User: The target is the addiction module toxin RelE from Candidatus Roizmanbacteria.

Target sequence: MRTLVFTEKALKDLQKLDKLAKRRIIKTLHQFRLDDQEALPLTGSWKNWYKLRVGNYRILLTKERNNIWIVGYLRHRKEVYKKK

Starting nanobody, numbered sequentially along its chain: QLQLQESGPGLVKPSETLSLTCTVSGGSINSKYVLDSWIRQPPGKGLEWIGHIFDGRSTDYNPSLKNRVTISVDTSKNQFSLKLSSVTAADTAVYYCARWELSPVLTYSRGQGTLVTVSS

The two are predicted to dock like this:
């Protein structure tokens, strides 16, 4: 089981989302928390970051250590590689 | 320690309104970054999401329940409630209240559940 820690930025990102997107993102994070979903690694300047796909949105995560993951950003798929 | 407890009638007649209350203790109904939810499990079936209220303000409901759902908050009693109108035998289930807390760590808490039977 993974421990998921939200940044303040990610919490604010979540609040801006429409109801359906919020519901789907929280469901996906629950599955990831339970090891029932895998995240895809990113490359380049986003090395050591990962994404979870949720419709038109991406959850951007980084692994702190062991089973601790930081949920850093929730972004539209067109905005994934924007400045941190 | 956060605790959730369902309460309400265990028997409801067809066409009437199912009404349940969830009492929150060891935490506040007014907490930020929380989802307070109702879910149910019909006999021999999986869990079904009914709806939730985010931060005690913004509701979202399962579209398969076709506007039969109302979720509300009573801050003075530290409770949130479910009303499901026009019930049929298909609404017979164990009903659970649950909370997602997003900050600082994503956590999930669920009540013990209460059986509601829809029958004449």
């Amino acid at each position: 089981m993974r421990t998921l820690v939200f940044t303040e930025k990610a919490l604010k990102d979540l609040q801006k989302l429409d109801k359906l997107a919020k519901r789907r993102i929280i469901k996906t994070l629950h599955q990831f928390r339970l090891d029932d979903q895998e995240a895809l690694p990113l490359t380049g300047s986003w090395k050591n970051w990962y994404k979870l796909r949720v419709g038109n949105y991406r959850i951007l995560l980084t692994k702190e250590r062991n089973n601790i993951w930081i949920v850093g950003y929730l972004r539209h798929r067109k905005e994934v590689y924007k400045k941190k | 320690q956060l605790q959730l407890q369902e309460s309400g009638p265990g028997l409801v007649k067809p066409s009437e309104t199912l009404s349940l209350t969830c009492t929150v203790s060891g935490g506040s109904i007014n907490s930020k970054y929380v989802l307070d939810s109702w879910i149910r499990q019909p006999p021999g079936k999986g869990l079904e999401w009914i709806g939730h209220i985010f931060d005690g303000r913004s509701t979202d409901y399962n579209p398969s329940l076709k506007n039969r759902v109302t979720i509300s908050v009573d801050t003075s009693k530290n409770q949130f409630s479910l009303k499901l109108s026009s019930v049929t035998a298909a609404d017979t289930a164990v009903y659970y209240c649950a909370r997602w807390e997003l900050s600082p760590v994503l956590t999930y808490s669920r009540g013990q559940g209460t059986l509601v039977t829809v029958s004449s």

Expert: All structures and changes in binding here are computed predictions, with no measurement to confirm them.

User: How do the binder replacements S103->R and P104->G affect the thermodynamic favourability of binding?

Expert: It is predicted to go up, making this the best design so far. In CDR3, S103 only grazes target L11, whereas R103 lies against it and forms a salt bridge with target E8. G104 gains a backbone hydrogen bond with target F6, plausibly because glycine has the amide hydrogen and flexibility that proline lacks. Binder W100 also reaches target R33, though binder D55 and L106 lose target Q15 and L29, respectively. Either replacement could account for the gain.

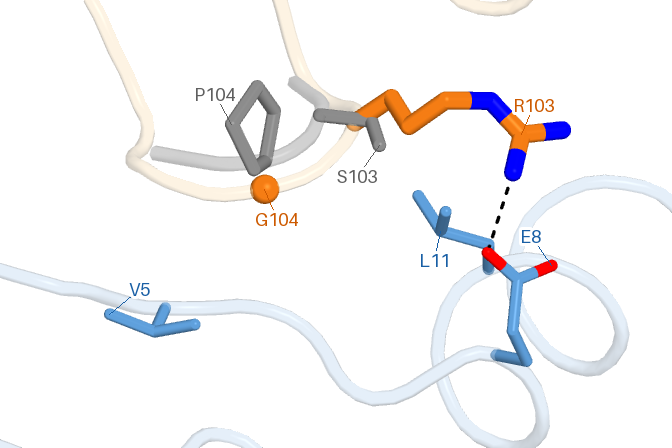
S103->R and P104->G, with old side chains gray, new ones orange, and target V5, E8 and L11 blue. Dashes in these pictures mark polar contacts in a single prediction; the text follows the consensus of the predictions, so the two can differ.

User: What's the binding outcome of adding Y61->F and W100->N?

Expert: A large predicted reduction, so neither is kept. Binder W100 spans target I26, H30 and R33. The smaller N100 keeps I26 and hydrogen-bonds to H30, but misses R33. F61 gives up a faint contact with target R23, and binder D60 loses its salt bridge to that residue. Losing the broad ring may be the main cost, but this pair cannot establish that.

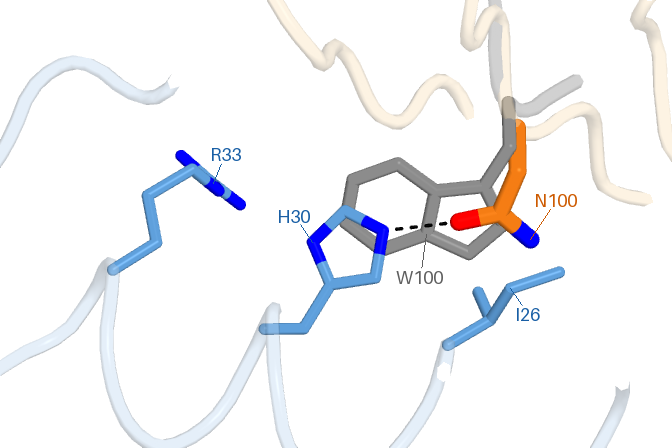
W100->N beside target I26, H30 and R33.

User: Would a variant with T59->W and V105->N be preferred over the best design so far?

Expert: No, the best design so far is predicted to bind far better. Binder T59 hydrogen-bonds through its backbone to target K19, and V105 brushes the target strand from T3 to V5. The variant cannot be placed reliably on the target, so there are no new contacts to explain the loss.

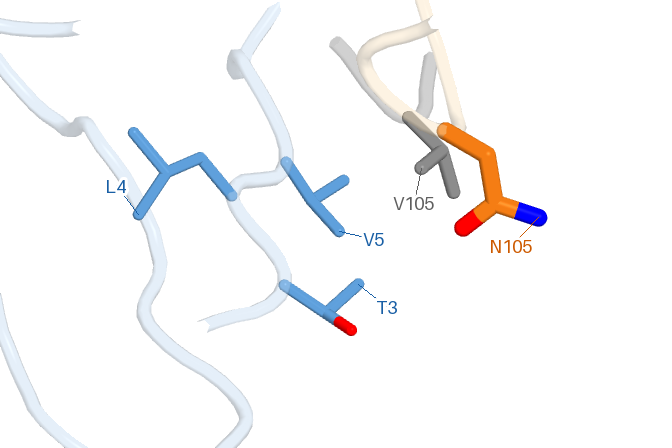
V105->N laid onto the earlier design's pose, with target T3, L4 and V5.

User: Would a variant with S58->Q and L102->F bind more weakly or more strongly?

Expert: Much more strongly, by prediction, and both replacements carry forward. In CDR2, S58 hardly reaches target K19, while the longer Q58 rests against it and hydrogen-bonds to target K22. Binder L102 contacts target I26, and F102 adds F6 and L14, suggesting that the ring fills this hydrophobic patch better. Binder F54 gains contact with target L14 and Q15, and the hydrogen bond to Q15 passes from binder Y33 to D55. The credit belongs to the pair.

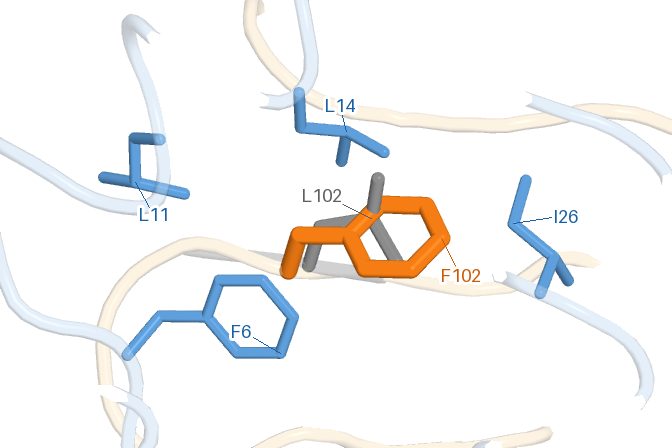
L102->F among target F6, L11, L14 and I26.

User: Would you expect F54->Y and R103->Y to loosen the binder's hold?

Expert: Yes, the modelled hold loosens greatly, and both are dropped. Binder F54 touches target L14, Q15 and K22, but Y54 retains only K22, perhaps because its hydroxyl fits poorly there. Y103 still meets target L11 but has no charge to pair with target E8. Both losses may matter.

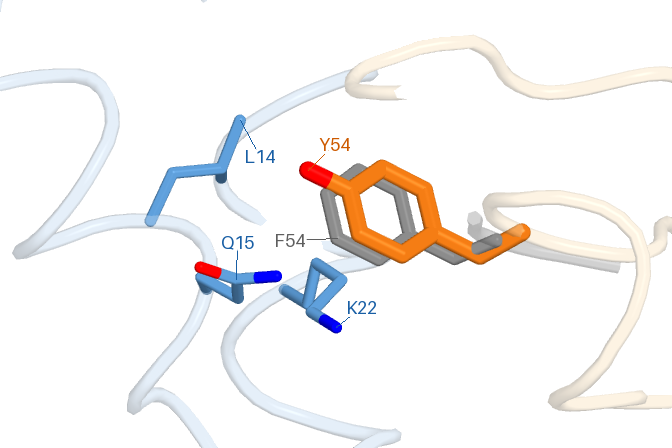
F54->Y near target L14, Q15 and K22.

User: How is the favourability of binding affected by D60->E and L106->F?

Expert: It falls sharply in the prediction, so the best design so far stands. Binder E60 preserves the contact with target K19 and the salt bridge with R23. F106 keeps leucine's contacts with target L4 and F6 and adds L29 and R33. However, the binder shifts, separating its Q58 from target K19 and its W100 from target R33. Added bulk may be displacing useful neighbours.

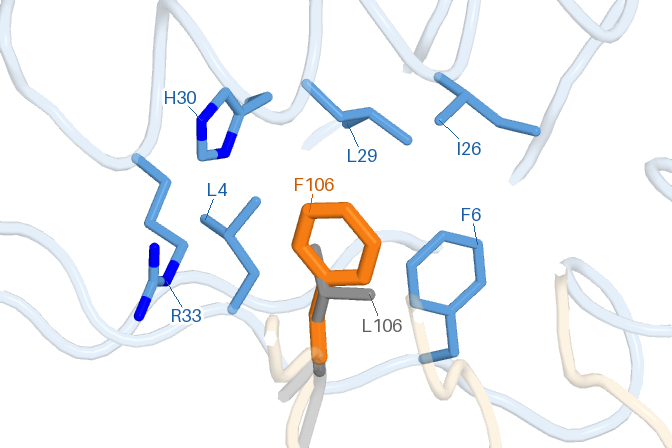
L106->F with target L4, F6, L29 and R33.

User: What happens to binding with F54->S and V105->W?

Expert: A large reduction is predicted, and neither stays. No dependable binding arrangement emerges. Serine removes the ring that meets target L14, Q15 and K22, while tryptophan adds bulk beside the target strand, but which matters more is unresolved.

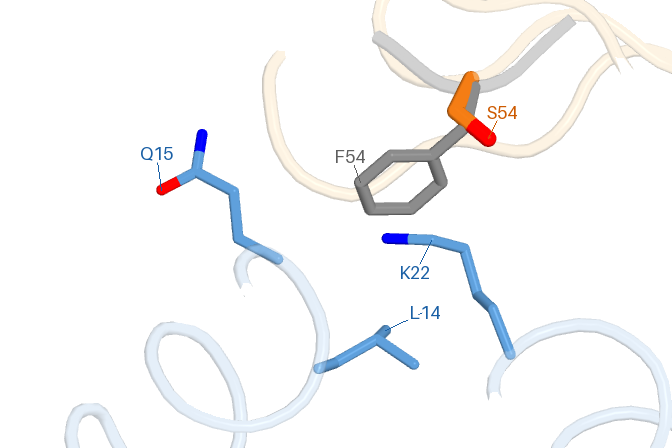
F54->S laid onto the earlier design's pose, with target L14, Q15 and K22.

User: Would a variant with Y33->Q and V105->G be preferred for engaging the target?

Expert: No, the best design so far is expected to bind far better. Y33, in CDR1, lies against target L11 and Q15. Glutamine removes its aromatic surface, and glycine at 105 may make CDR3 too flexible. Both ideas are conjecture, since the variant's placement is uncertain.

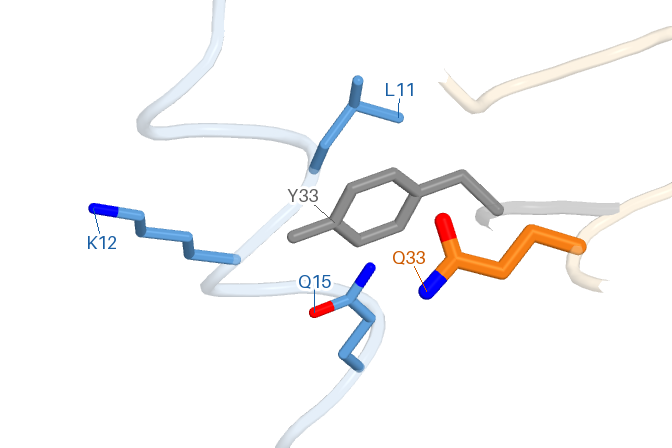
Y33->Q beside target L11, K12 and Q15.

User: Would W100->L alone make binding weaker or stronger?

Expert: Much weaker, the prediction says, so W100 stays. Where tryptophan covers target I26, H30 and R33, leucine only skims I26, and binder R103 loses its salt bridge with target E8. Hydrophobicity alone seems insufficient: this position probably needs a broad ring to span the helix and support the loop.

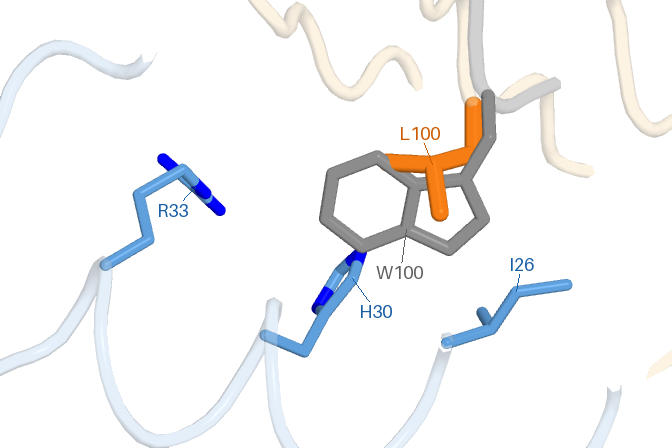
W100->L facing target I26, H30 and R33.

User: Would you expect Q58->D to loosen the hold?

Expert: Yes, the predicted hold loosens, and Q58 is retained. Glutamine touches target K19 and hydrogen-bonds to K22, while aspartate makes no lasting contact. A negative charge should suit those lysines, so the likely problem is the shorter reach.

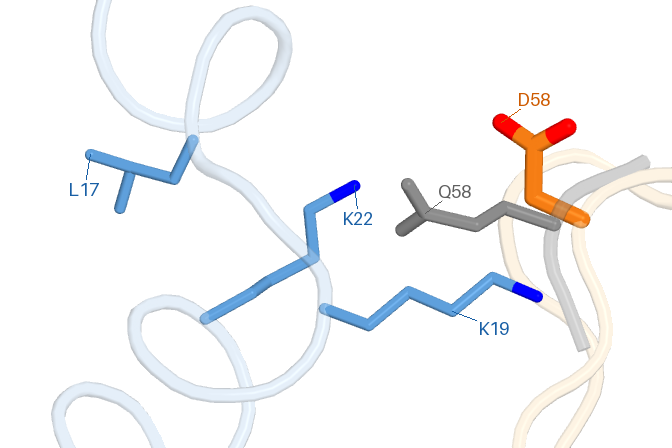
Q58->D near target L17, K19 and K22.

User: How do F54->L and T59->F affect the favourability of binding?

Expert: It is computed to drop steeply, so both are set aside. The variant has no reliable placement, leaving it unclear what becomes of binder F54's contacts or T59's backbone bond to target K19.

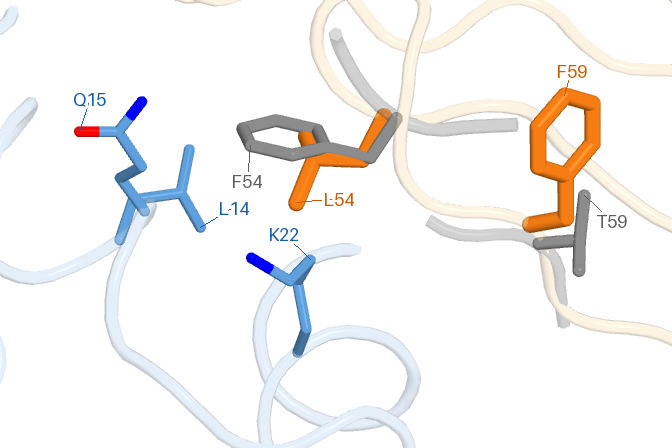
F54->L and T59->F laid onto the earlier design's pose, with target L14, Q15 and K22.

User: What's the outcome of F54->L by itself?

Expert: Again a large predicted reduction, so F54 remains. This replacement is enough to leave the complex poorly defined, so the previous variant says little about T59->F. Leucine apparently cannot stand in for the flat ring against target L14, Q15 and K22.

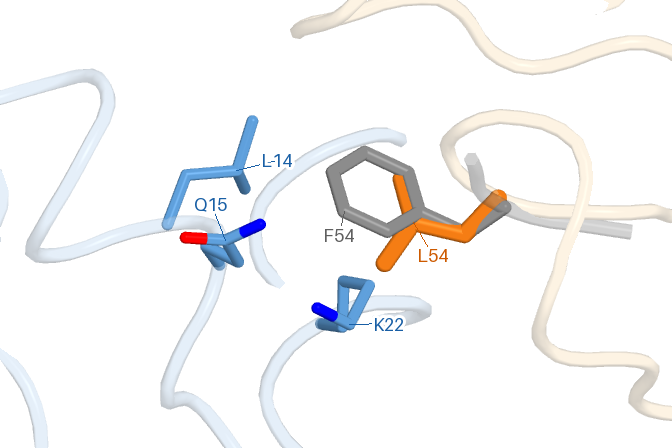
F54->L alone, laid onto the earlier design's pose, with target L14, Q15 and K22.

User: Would the L106->S variant be preferred over the best design so far?

Expert: Yes, it is predicted to bind better and takes its place. Like leucine, serine pairs its backbone with target L4 and touches target F6. It trades side-chain packing against L4 for another hydrogen bond to that residue's backbone. Binder W100 gains target L4 and L29, and binder Y108 gains target H30, although binder Q58 and F102 lose their packing with target K19 and I26, respectively. A small polar residue may secure the strand while making room for the tryptophan.

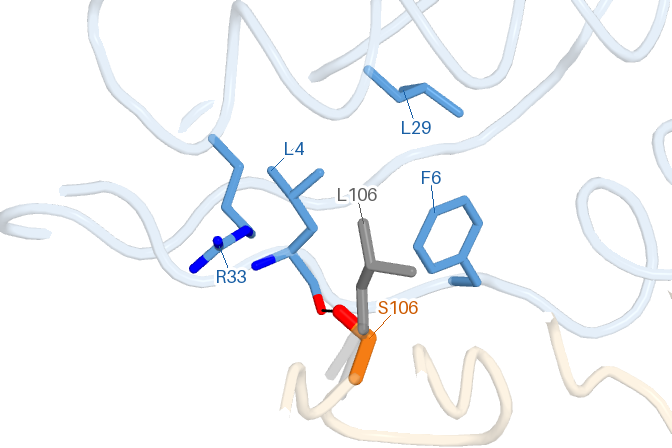
L106->S with target L4, F6, L29 and R33.

User: Would the Y61->R variant bind more weakly or more strongly?

Expert: Probably neither; the predictions are roughly equal, and Y61 stays. Both side chains only graze target R23, which suggests a peripheral position.

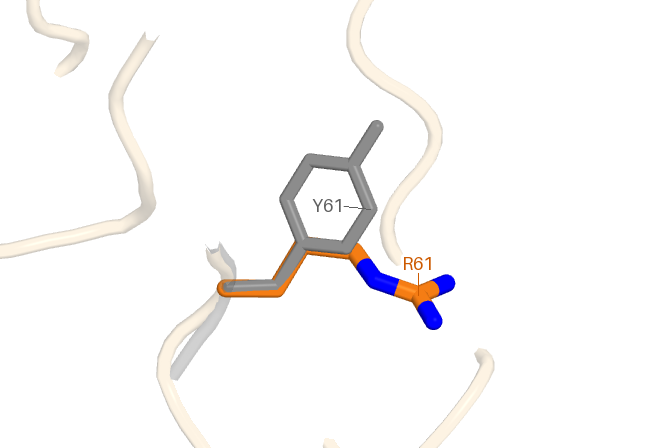
Y61->R, with no target residue close enough to be drawn.

User: Would you expect Q58->E and T59->Q to loosen the hold?

Expert: No, the modelled hold is about the same, and the pair is not adopted. Binder E58 turns the hydrogen bond with target K22 into a salt bridge, which fits the idea that aspartate was too short. Q59 keeps the bond to target K19, which uses the binder's backbone and so need not depend on threonine.

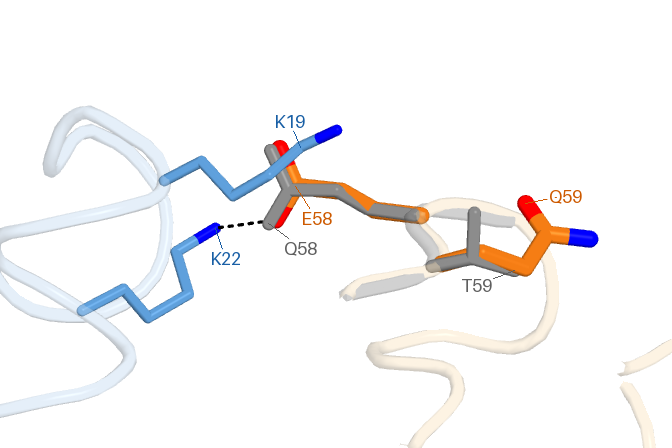
Q58->E and T59->Q beside target K19 and K22.

User: How is the favourability of binding affected by D55->Y and G104->V?

Expert: It goes down greatly in the prediction, and neither is kept. Binder D55 hydrogen-bonds to target Q15, and G104 pairs with the backbone of target F6. Larger side chains could crowd either site, but the variant's structure is too uncertain to tell.

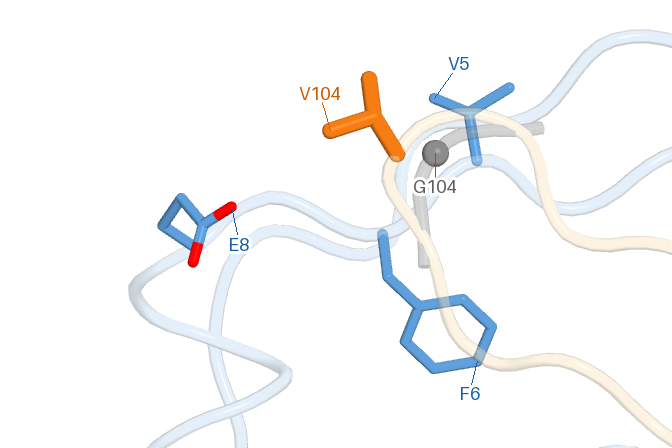
G104->V near target V5, F6 and E8.

User: Which design is best overall?

Expert: The one carrying S58->Q, L102->F, S103->R, P104->G and L106->S. It is predicted to bind far better than the start, with a confidently modelled interface.

Final sequence: QLQLQESGPGLVKPSETLSLTCTVSGGSINSKYVLDSWIRQPPGKGLEWIGHIFDGRQTDYNPSLKNRVTISVDTSKNQFSLKLSSVTAADTAVYYCARWEFRGVSTYSRGQGTLVTVSS

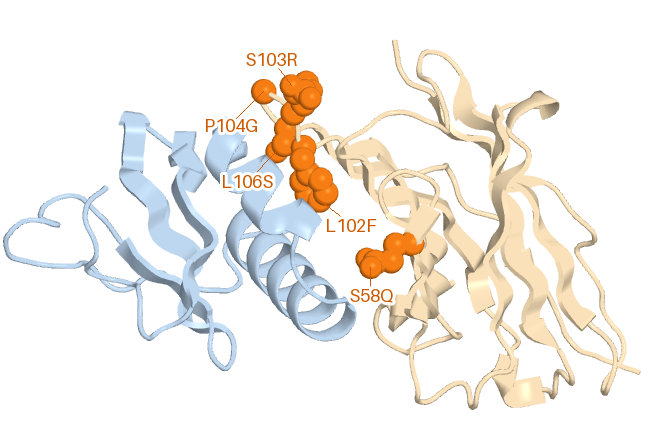
The whole final complex, with the target pale blue, the binder pale orange, and side chains that differ from the start as orange spheres.

User: What does this target want from a binder?

Expert: The predictions favour a CDR3 that pairs with the target strand through small residues, G104 opposite target F6 and S106 opposite target L4. Around them they favour aromatic rings: binder W100 against target L4, L29, H30 and R33, binder F102 against target F6 and L14, and binder F54 against target L14, Q15 and K22. Binder Y33 adds contact with target L11 and Q15, and Y108 with target H30 and R33.

The target's charged residues appear to suit partners that can reach them: R103 for target E8, D60 for target R23, and glutamine or probably glutamate at 58 for target K22. Binder positions 59 and 61 tolerate some change.

Single replacements argue against leucine at 54 or 100 and aspartate at 58, and favour serine over leucine at 106. The predictions also lean against tyrosine at 54, extra bulk at 104 or 106, and replacing V105, though those cautions rest only on paired replacements.